# Mutating an antibody against Flowering-promoting factor 1-like protein 2

Our starting design is an antibody Fv, a pair of heavy-chain and light-chain variable domains, modelled against Flowering-promoting factor 1-like protein 2 from malvids. Every structure and outcome here is computed, not measured.

Target: MSTRRSKVLVYLPTNQVISSYSVLEQILKGLGWERYSGVPDLLQYHKHSSNDLISLPRDFSRFNSVYMYDIVVKNPNVFHVRDM

Starting design: VH: DVQLQESGPSLVKPSQTLSLTCSVTGDSITSDDWSWIRKFPGNRLEYMGFVGYDGLTIYNPSLKSRISITRDTSKNQYYLDLNSVTTEDTATYYCANNGSGYWGQGTLVTVSA VL: DIVLTQSPATLSVTPGNSVSLSCRASQSILMLLHWYQQKSHESPRLLIKYADELLSGIPSRFSGSGSGTDFTLSINSVETEDFGMYFCQQSHTLLRTFGGGTKLEIK

Predicted starting complex, target first:
Amino acid sequence: MSTRRSKVLVYLPTNQVISSYSVLEQILKGLGWERYSGVPDLLQYHKHSSNDLISLPRDFSRFNSVYMYDIVVKNPNVFHVRDM
Amino acid sequence: DVQLQESGPSLVKPSQTLSLTCSVTGDSITSDDWSWIRKFPGNRLEYMGFVGYDGLTIYNPSLKSRISITRDTSKNQYYLDLNSVTTEDTATYYCANNGSGYWGQGTLVTVSA
Amino acid sequence: DIVLTQSPATLSVTPGNSVSLSCRASQSILMLLHWYQQKSHESPRLLIKYADELLSGIPSRFSGSGSGTDFTLSINSVETEDFGMYFCQQSHTLLRTFGGGTKLEIK
């Protein structure tokens, strides 16, 4: 079993590891993101008056570093990706 | 099972408003995002914008001051209004949904004096 | 805006040969890239969604690959019915954008 390759997303203000989409959604809503039901295949969020769209796999087990870095870029100075 | 059909004028004069209707059958207009896309002579596609399942609109910035996309849920239709057209707006106009790959057959609109 | 650059603009091929069409994004779009085919006098037809997921009813000679900024549509053993325009489209932003297209024509 390899744990070296696992990444986690951290919310910097509280140093909280994002352990579920429920936790992530609560934080994103506080940052101005809203659920967007654009396609059934994905879990999506958008900001009012923005073209930005966060698109995530529906199953949290598929939430890997590719998606985590996208969240970091879209929320400067708020999140960090690190090794487990 | 979902069908989209464009309707409207095929000829519009410069400076007028181009107005098109998309009639949707086989699904409720409130269950998806509905877009307008146009193909220019020379085969370039331009995504013009959409109206969302919840009424949210997103427009191509190149058209923002001229475009309006609206819907009428009781008629299961959505609409394109493009103001102040020029000959550069001559194109085939398509209605389409954003996610499932359903497209209307397209309607050629020519802008000429 | 996310710009999608397709190359080559025109690709001439003898039926039975294989081809690859390129789409490059100006920034990462993850795997949120879709491929459409448009034949003369027809509406665009979705072939592949999410870079590599072939839609039902599309021949298996079509395949897609890539993520991030570089994407490829491959057609093994091109058939005469495959000639036409091919477009990539991204869904990484609310406003979608299309590539400039590649014309696949008989050599």

Numbering runs sequentially along each chain, not by an antibody scheme.

Light-chain Leu30 rests on a target helix at Val66, Tyr67 and Asp70. Light-chain Lys49 and Tyr50 meet target Asp41, while light-chain Leu94 and Leu95 lie along the target loop around Asn51. Heavy-chain Asp33 and Tyr53 reach target Tyr36. This design is our first lead.

## Light-chain L30N

Does L30N tighten or loosen binding? It is predicted to loosen it greatly.

In CDR-L1, Asn30 keeps leucine's contacts with target Val66, Tyr67 and Asp70 and adds a hydrogen bond to Asp70. However, light-chain Leu94 and Leu95 lose their backbone hydrogen bonds to target Asn51. A polar amide may be a poor match for this partly greasy helix face.

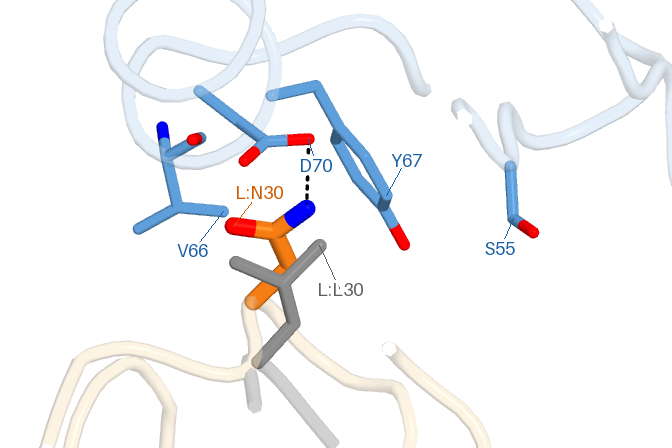
Light-chain L30N beside target Val66, Tyr67 and Asp70, with the old side chain gray, the new one orange and target residues blue. These views use one predicted model apiece and draw its polar contacts as dashes; some don't hold up in repeat predictions, and the text doesn't count them.

## Light-chain M31L and L95Y

How would the binder fare with M31L and L95Y? Likely far worse than the current lead.

Met31 only grazes target Tyr67, and Leu95 bonds to target Asn51 through its backbone. The variant has no reliable pose. A bulky tyrosine might disturb CDR-L3, but either mutation could be responsible.

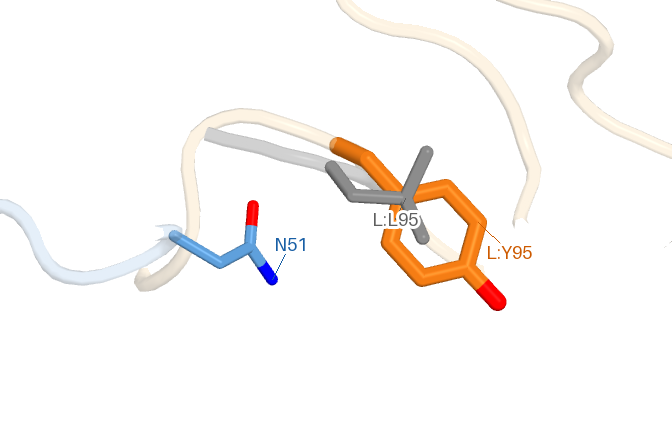
Light-chain L95Y near target Asn51.

## Heavy-chain S100T

Does the S100T variant bind more tightly? No, predicted binding is about the same.

Neither serine nor threonine makes steady target contact from this CDR-H3 position, which probably explains why the extra methyl matters little. The lead keeps serine.

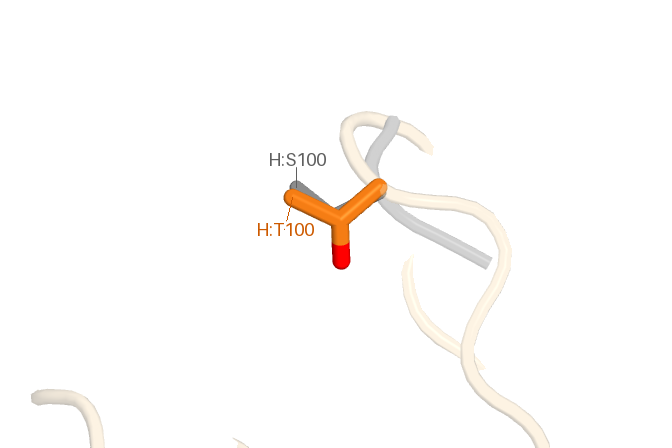
Heavy-chain S100T, with no target residue close enough to draw.

## Heavy-chain G99P

Does G99P damage the interface? No, binding likely holds.

Gly99 in CDR-H3 just brushes target Val39, whereas proline settles against it. The added nonpolar contact brings no clear gain, so glycine stays.

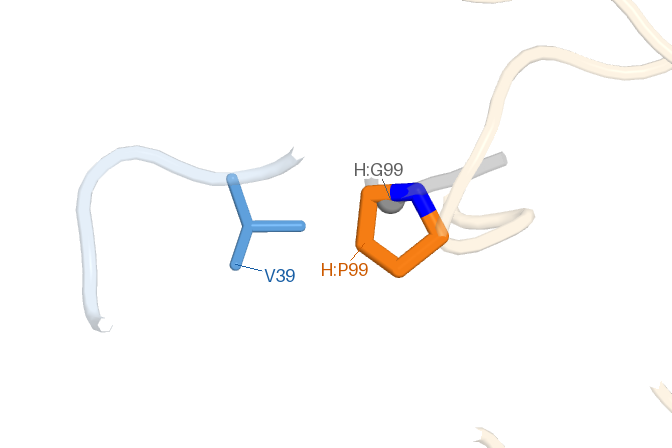
Heavy-chain G99P beside target Val39.

## Light-chain L30M and T93E

Do L30M and T93E make a weaker binder? Yes, much weaker in the prediction.

Met30 touches the same target helix residues as leucine. In CDR-L3, Thr93 hardly reaches the target, while Glu93 hydrogen-bonds to target Asn51 but sits near negatively charged target Asp52. The pose shifts. Repulsion is a plausible cause, though methionine may contribute.

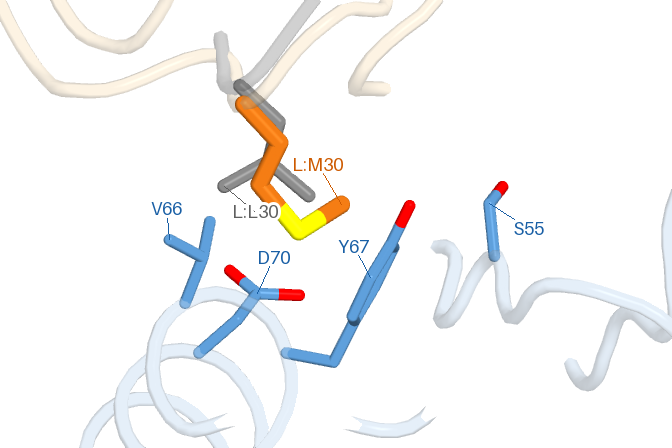
Light-chain L30M beside target Val66, Tyr67 and Asp70.

## Light-chain H92Y

Is binding tighter or looser with H92Y? It is predicted to be tighter, and this variant becomes the current lead.

His92 in CDR-L3 only skims target Leu53, Asp70 and Lys74. Tyrosine lies against Asp70 and Lys74 and hydrogen-bonds to Asp70. Its longer, neutral side chain seems to suit a helix face carrying both charges.

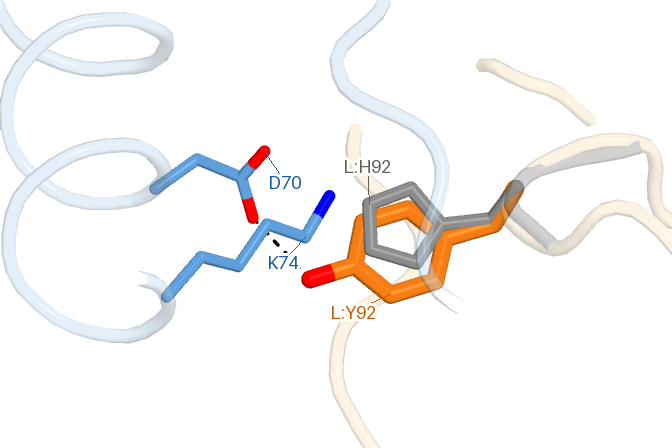
Light-chain H92Y beside target Asp70 and Lys74.

## Light-chain K49L and Y50E

What if the binder carries K49L and Y50E? It likely fares far worse.

Framework Lys49 forms a salt bridge with target Asp41, while Tyr50 in CDR-L2 hydrogen-bonds to that aspartate and covers target Leu42. The variant finds no dependable pose. Removing a positive charge and adding a negative one beside Asp41 probably spoils this patch.

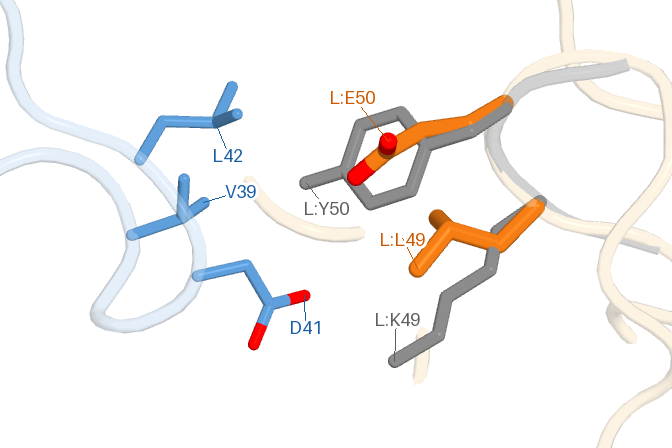
Light-chain K49L and Y50E, laid onto the earlier pose, near target Val39, Asp41 and Leu42.

## Light-chain L30Y and L94R

Do L30Y and L94R tighten binding? No, the predicted binding is far looser.

Tyr30 trades leucine's contact with target Tyr67 for Val66. Arg94 keeps the backbone bonds to target Asn51 and adds a bond to the target Ser50 backbone, but gives up leucine's contacts with target Tyr36 and His46. The pose moves, and light-chain Tyr50 loses its hydrogen bond to target Asp41. Either larger side chain could be displacing the binder.

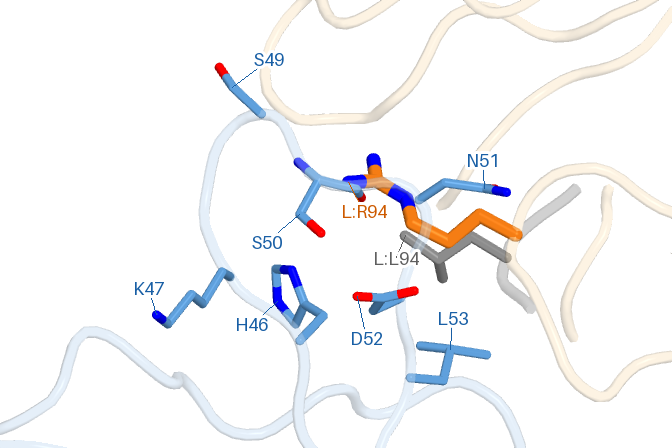
Light-chain L94R among target His46, Ser50, Asn51 and Leu53.

## Heavy-chain Y53R and light-chain Y92L

Do Y53R and Y92L harm the interface? Yes, binding likely suffers.

In CDR-H2, Arg53 hydrogen-bonds to the target backbone at Ser37 and Gly38 but lacks tyrosine's contact with target Tyr36. Leu92 scarcely reaches target Asp70 and Lys74, much like the original histidine. Losing Tyr92's contacts is a reasonable explanation, although the mutations are not separated.

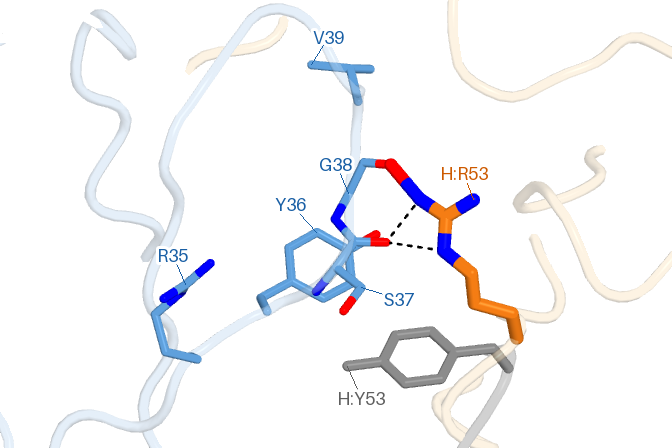
Heavy-chain Y53R beside target Tyr36, Ser37 and Gly38.

## Light-chain R96F

Does R96F weaken the binder? Yes, the prediction is far weaker.

Arg96 in CDR-L3 makes only glancing contact with target Leu53, yet phenylalanine leaves no trustworthy pose. The contacts do not explain this. Arginine may help shape the loop or the junction between the antibody's chains.

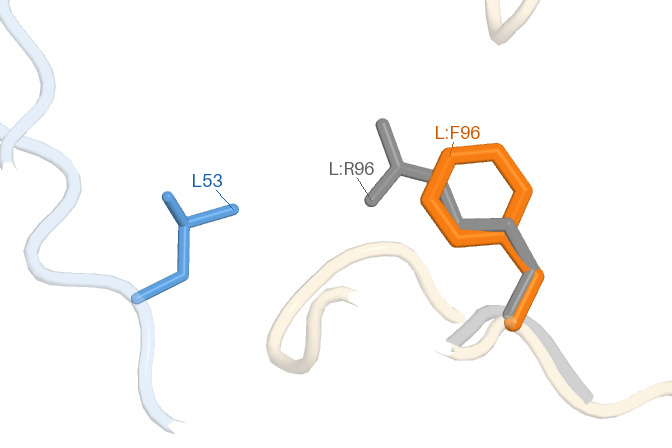
Light-chain R96F, laid onto the earlier pose, near target Leu53.

## Light-chain Y50W

Does Y50W bind more tightly or more loosely? Much more loosely, by prediction.

Tyrosine offers a hydroxyl for target Asp41 and a ring for target Leu42. Tryptophan is bulkier and lacks that hydroxyl, and no convincing pose emerges. Being aromatic is apparently not enough here.

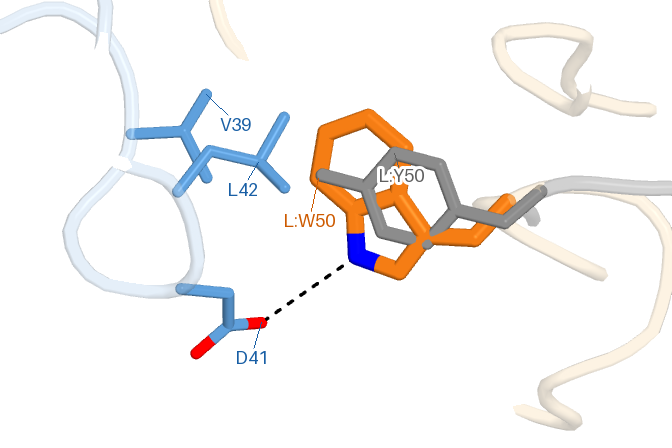
Light-chain Y50W near target Val39, Asp41 and Leu42.

## Heavy-chain I58R and light-chain Y92R

How would I58R and Y92R compare with the current lead? Likely far worse.

Position 58 in CDR-H2 stays peripheral, brushing target His46 and Ser50 instead of Asn51. Arg92 replaces tyrosine's contacts with a salt bridge to target Asp70, but also comes close to positively charged target Lys74. That repulsion may offset the attraction.

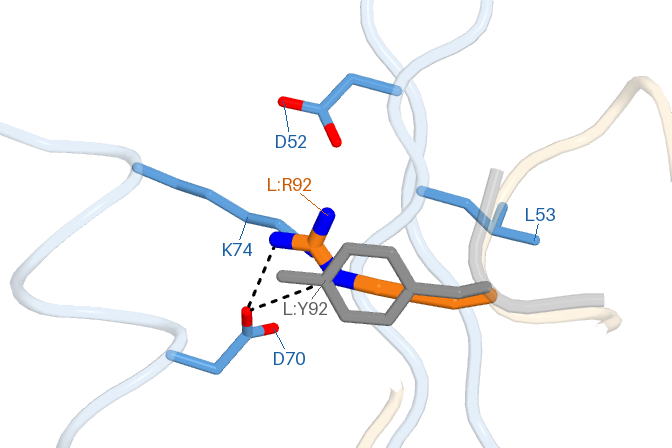
Light-chain Y92R near target Asp70 and Lys74.

## Heavy-chain D33M and Y53S

Do D33M and Y53S give tighter binding? No, it is predicted to be about as tight, and the lead is unchanged.

Met33 in CDR-H1 still touches target Tyr36, without aspartate's hydrogen bond. Ser53 lets go of target Tyr36 and Ser37. These contacts seem dispensable, unless methionine compensates for their loss.

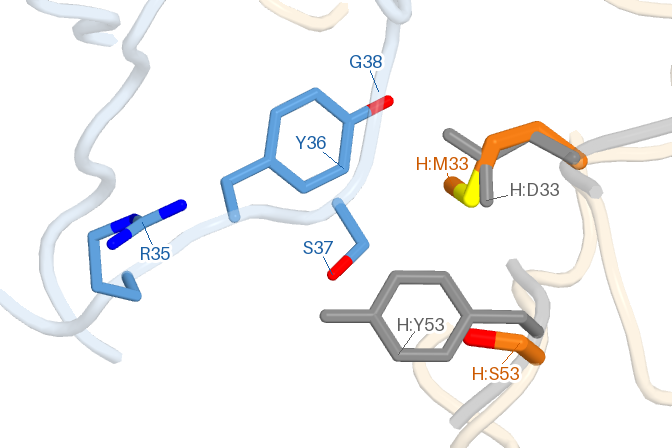
Heavy-chain D33M and Y53S near target Tyr36, Ser37 and Gly38.

## Light-chain Y92R

Does Y92R alone damage the interface? Yes, binding likely suffers badly.

With arginine replacing the tyrosine that meets target Asp70 and Lys74, the model reaches no reliable pose. This mutation is therefore enough for a large predicted loss without heavy-chain I58R, consistent with a positive charge being unwelcome beside Lys74.

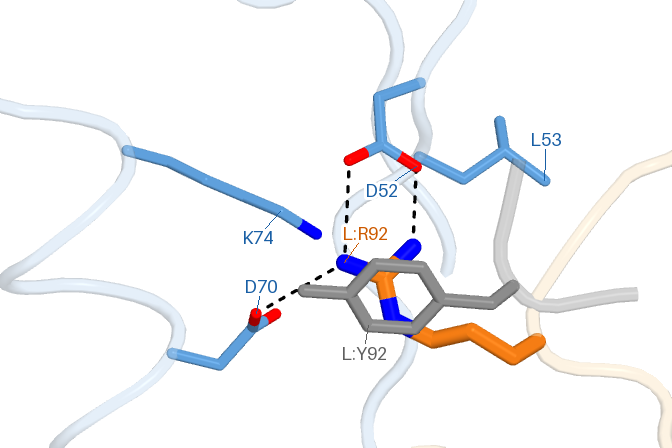
Light-chain Y92R near target Asp70 and Lys74.

## Heavy-chain I58V and light-chain L94P

Is the binder weaker with I58V and L94P? Yes, it is predicted to be weaker.

Val58 loses isoleucine's faint contact with target Asn51. Pro94 touches target Tyr36 and Gln44 but loses leucine's backbone bonds to Asn51, and the pose shifts. Proline has no backbone NH to donate and restricts loop shape, making it the likelier cause.

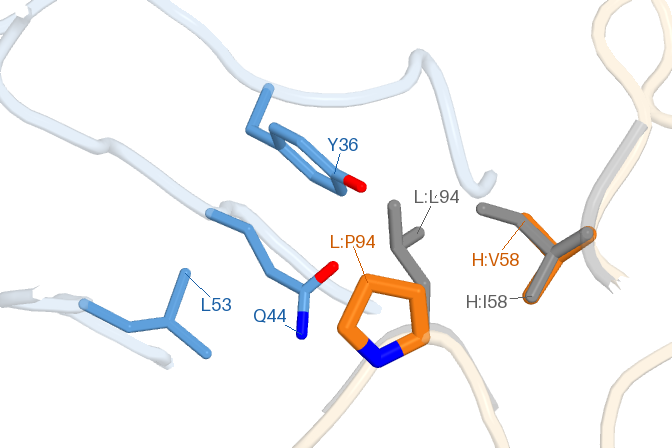
Light-chain L94P and heavy-chain I58V near target Tyr36, Gln44 and Leu53, with the old binder laid onto the new pose.

## Heavy-chain Y53W

Does Y53W tighten or loosen the binder's hold? The predicted hold is far looser.

Tryptophan keeps tyrosine's contact and backbone hydrogen bond with target Ser37 but loses target Tyr36. That loss is an incomplete explanation, since the variant with Ser53 and Met33 gives up more and holds steady. The larger ring may fit poorly.

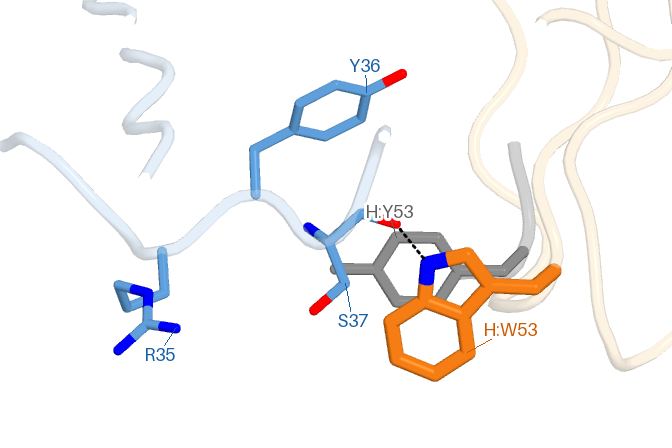
Heavy-chain Y53W beside target Arg35, Tyr36 and Ser37.

## Heavy-chain D33P and light-chain S91A

How would the binder do with D33P and S91A? Likely better, and both mutations join the current lead.

Pro33 rests against target Gly38, giving up aspartate's hydrogen bond to target Tyr36. Heavy-chain Tyr53 also loses its bond to the target Ser37 backbone. In CDR-L3, Ala91 only grazes target Leu53, as serine does. Burying fewer polar groups or stiffening CDR-H1 might help, but neither mutation can be credited alone.

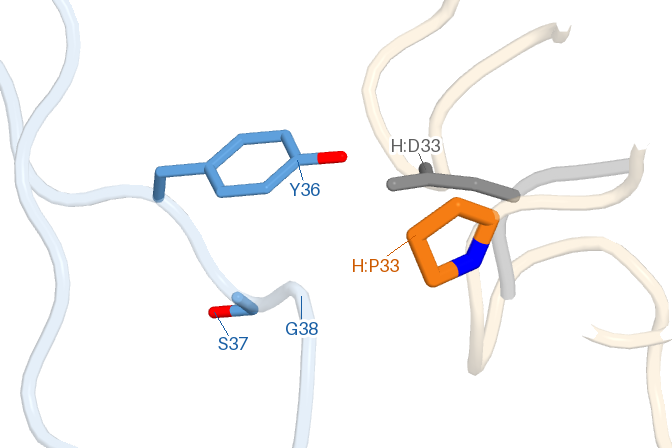
Heavy-chain D33P beside target Tyr36, Ser37 and Gly38.

## Heavy-chain G99A and light-chain M31N

Do G99A and M31N tighten binding? Yes, the prediction is tighter, and both are carried forward.

Ala99 sets a methyl against target Val39, which glycine hardly reaches. Neither Met31 nor Asn31 makes steady target contact. The methyl may help, but Pro99 also reaches Val39 without a gain, so an indirect effect of Asn31 remains possible.

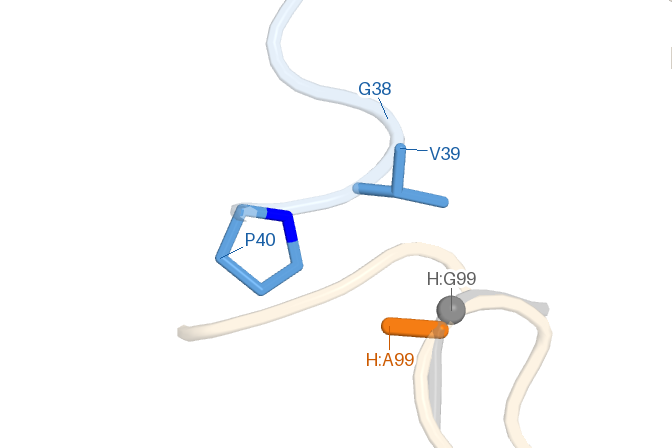
Heavy-chain G99A beside target Gly38, Val39 and Pro40.

## The resulting design

The best design carries heavy-chain D33P and G99A with light-chain M31N, S91A and H92Y. It is predicted to bind far better than the start, with a confidently modelled interface.

Final design: VH: DVQLQESGPSLVKPSQTLSLTCSVTGDSITSDPWSWIRKFPGNRLEYMGFVGYDGLTIYNPSLKSRISITRDTSKNQYYLDLNSVTTEDTATYYCANNASGYWGQGTLVTVSA VL: DIVLTQSPATLSVTPGNSVSLSCRASQSILNLLHWYQQKSHESPRLLIKYADELLSGIPSRFSGSGSGTDFTLSINSVETEDFGMYFCQQAYTLLRTFGGGTKLEIK

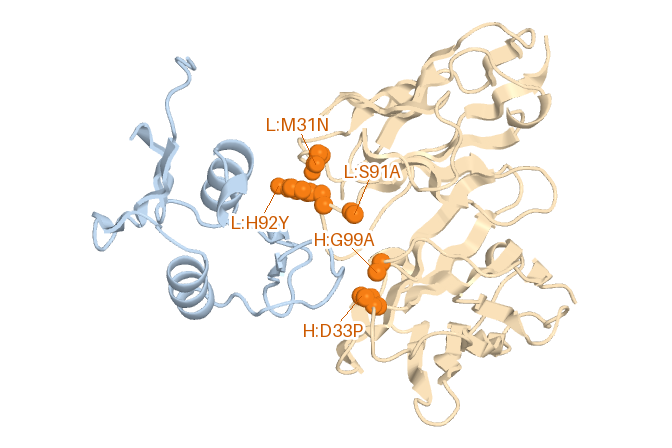
The final complex, with the target pale blue, the binder pale orange and side chains that differ from the start as orange spheres.

## What this target wants

On the target helix, the predictions favor nonpolar light-chain Leu30 against Val66 and Asp70, and neutral, hydrogen-bonding light-chain Tyr92 across Asp70 and Lys74. At target Asp41 and Leu42, they favor positive light-chain Lys49 beside Tyr50. Light-chain Leu94 and Leu95 supply backbone bonds to target Asn51, with Leu94 also covering target Tyr36.

Along the target loop from Tyr36 to Val39, the favored design places compact heavy-chain Pro33 and Ala99 at Gly38 and Val39, though each arrives with a partner mutation. Heavy-chain Phe50 and Tyr53 contact target Tyr36 and Ser37 respectively.

The predictions disfavor tryptophan at light-chain 50 or heavy-chain 53, and asparagine at light-chain 30, arginine at light-chain 92 or phenylalanine at light-chain 96. Paired mutations also suggest avoiding acidic side chains near target Asp41 or Asp52, and proline at light-chain 94. On this surface, a new hydrogen bond or salt bridge seems to help only when it suits the neighboring charges and leaves the existing fit intact.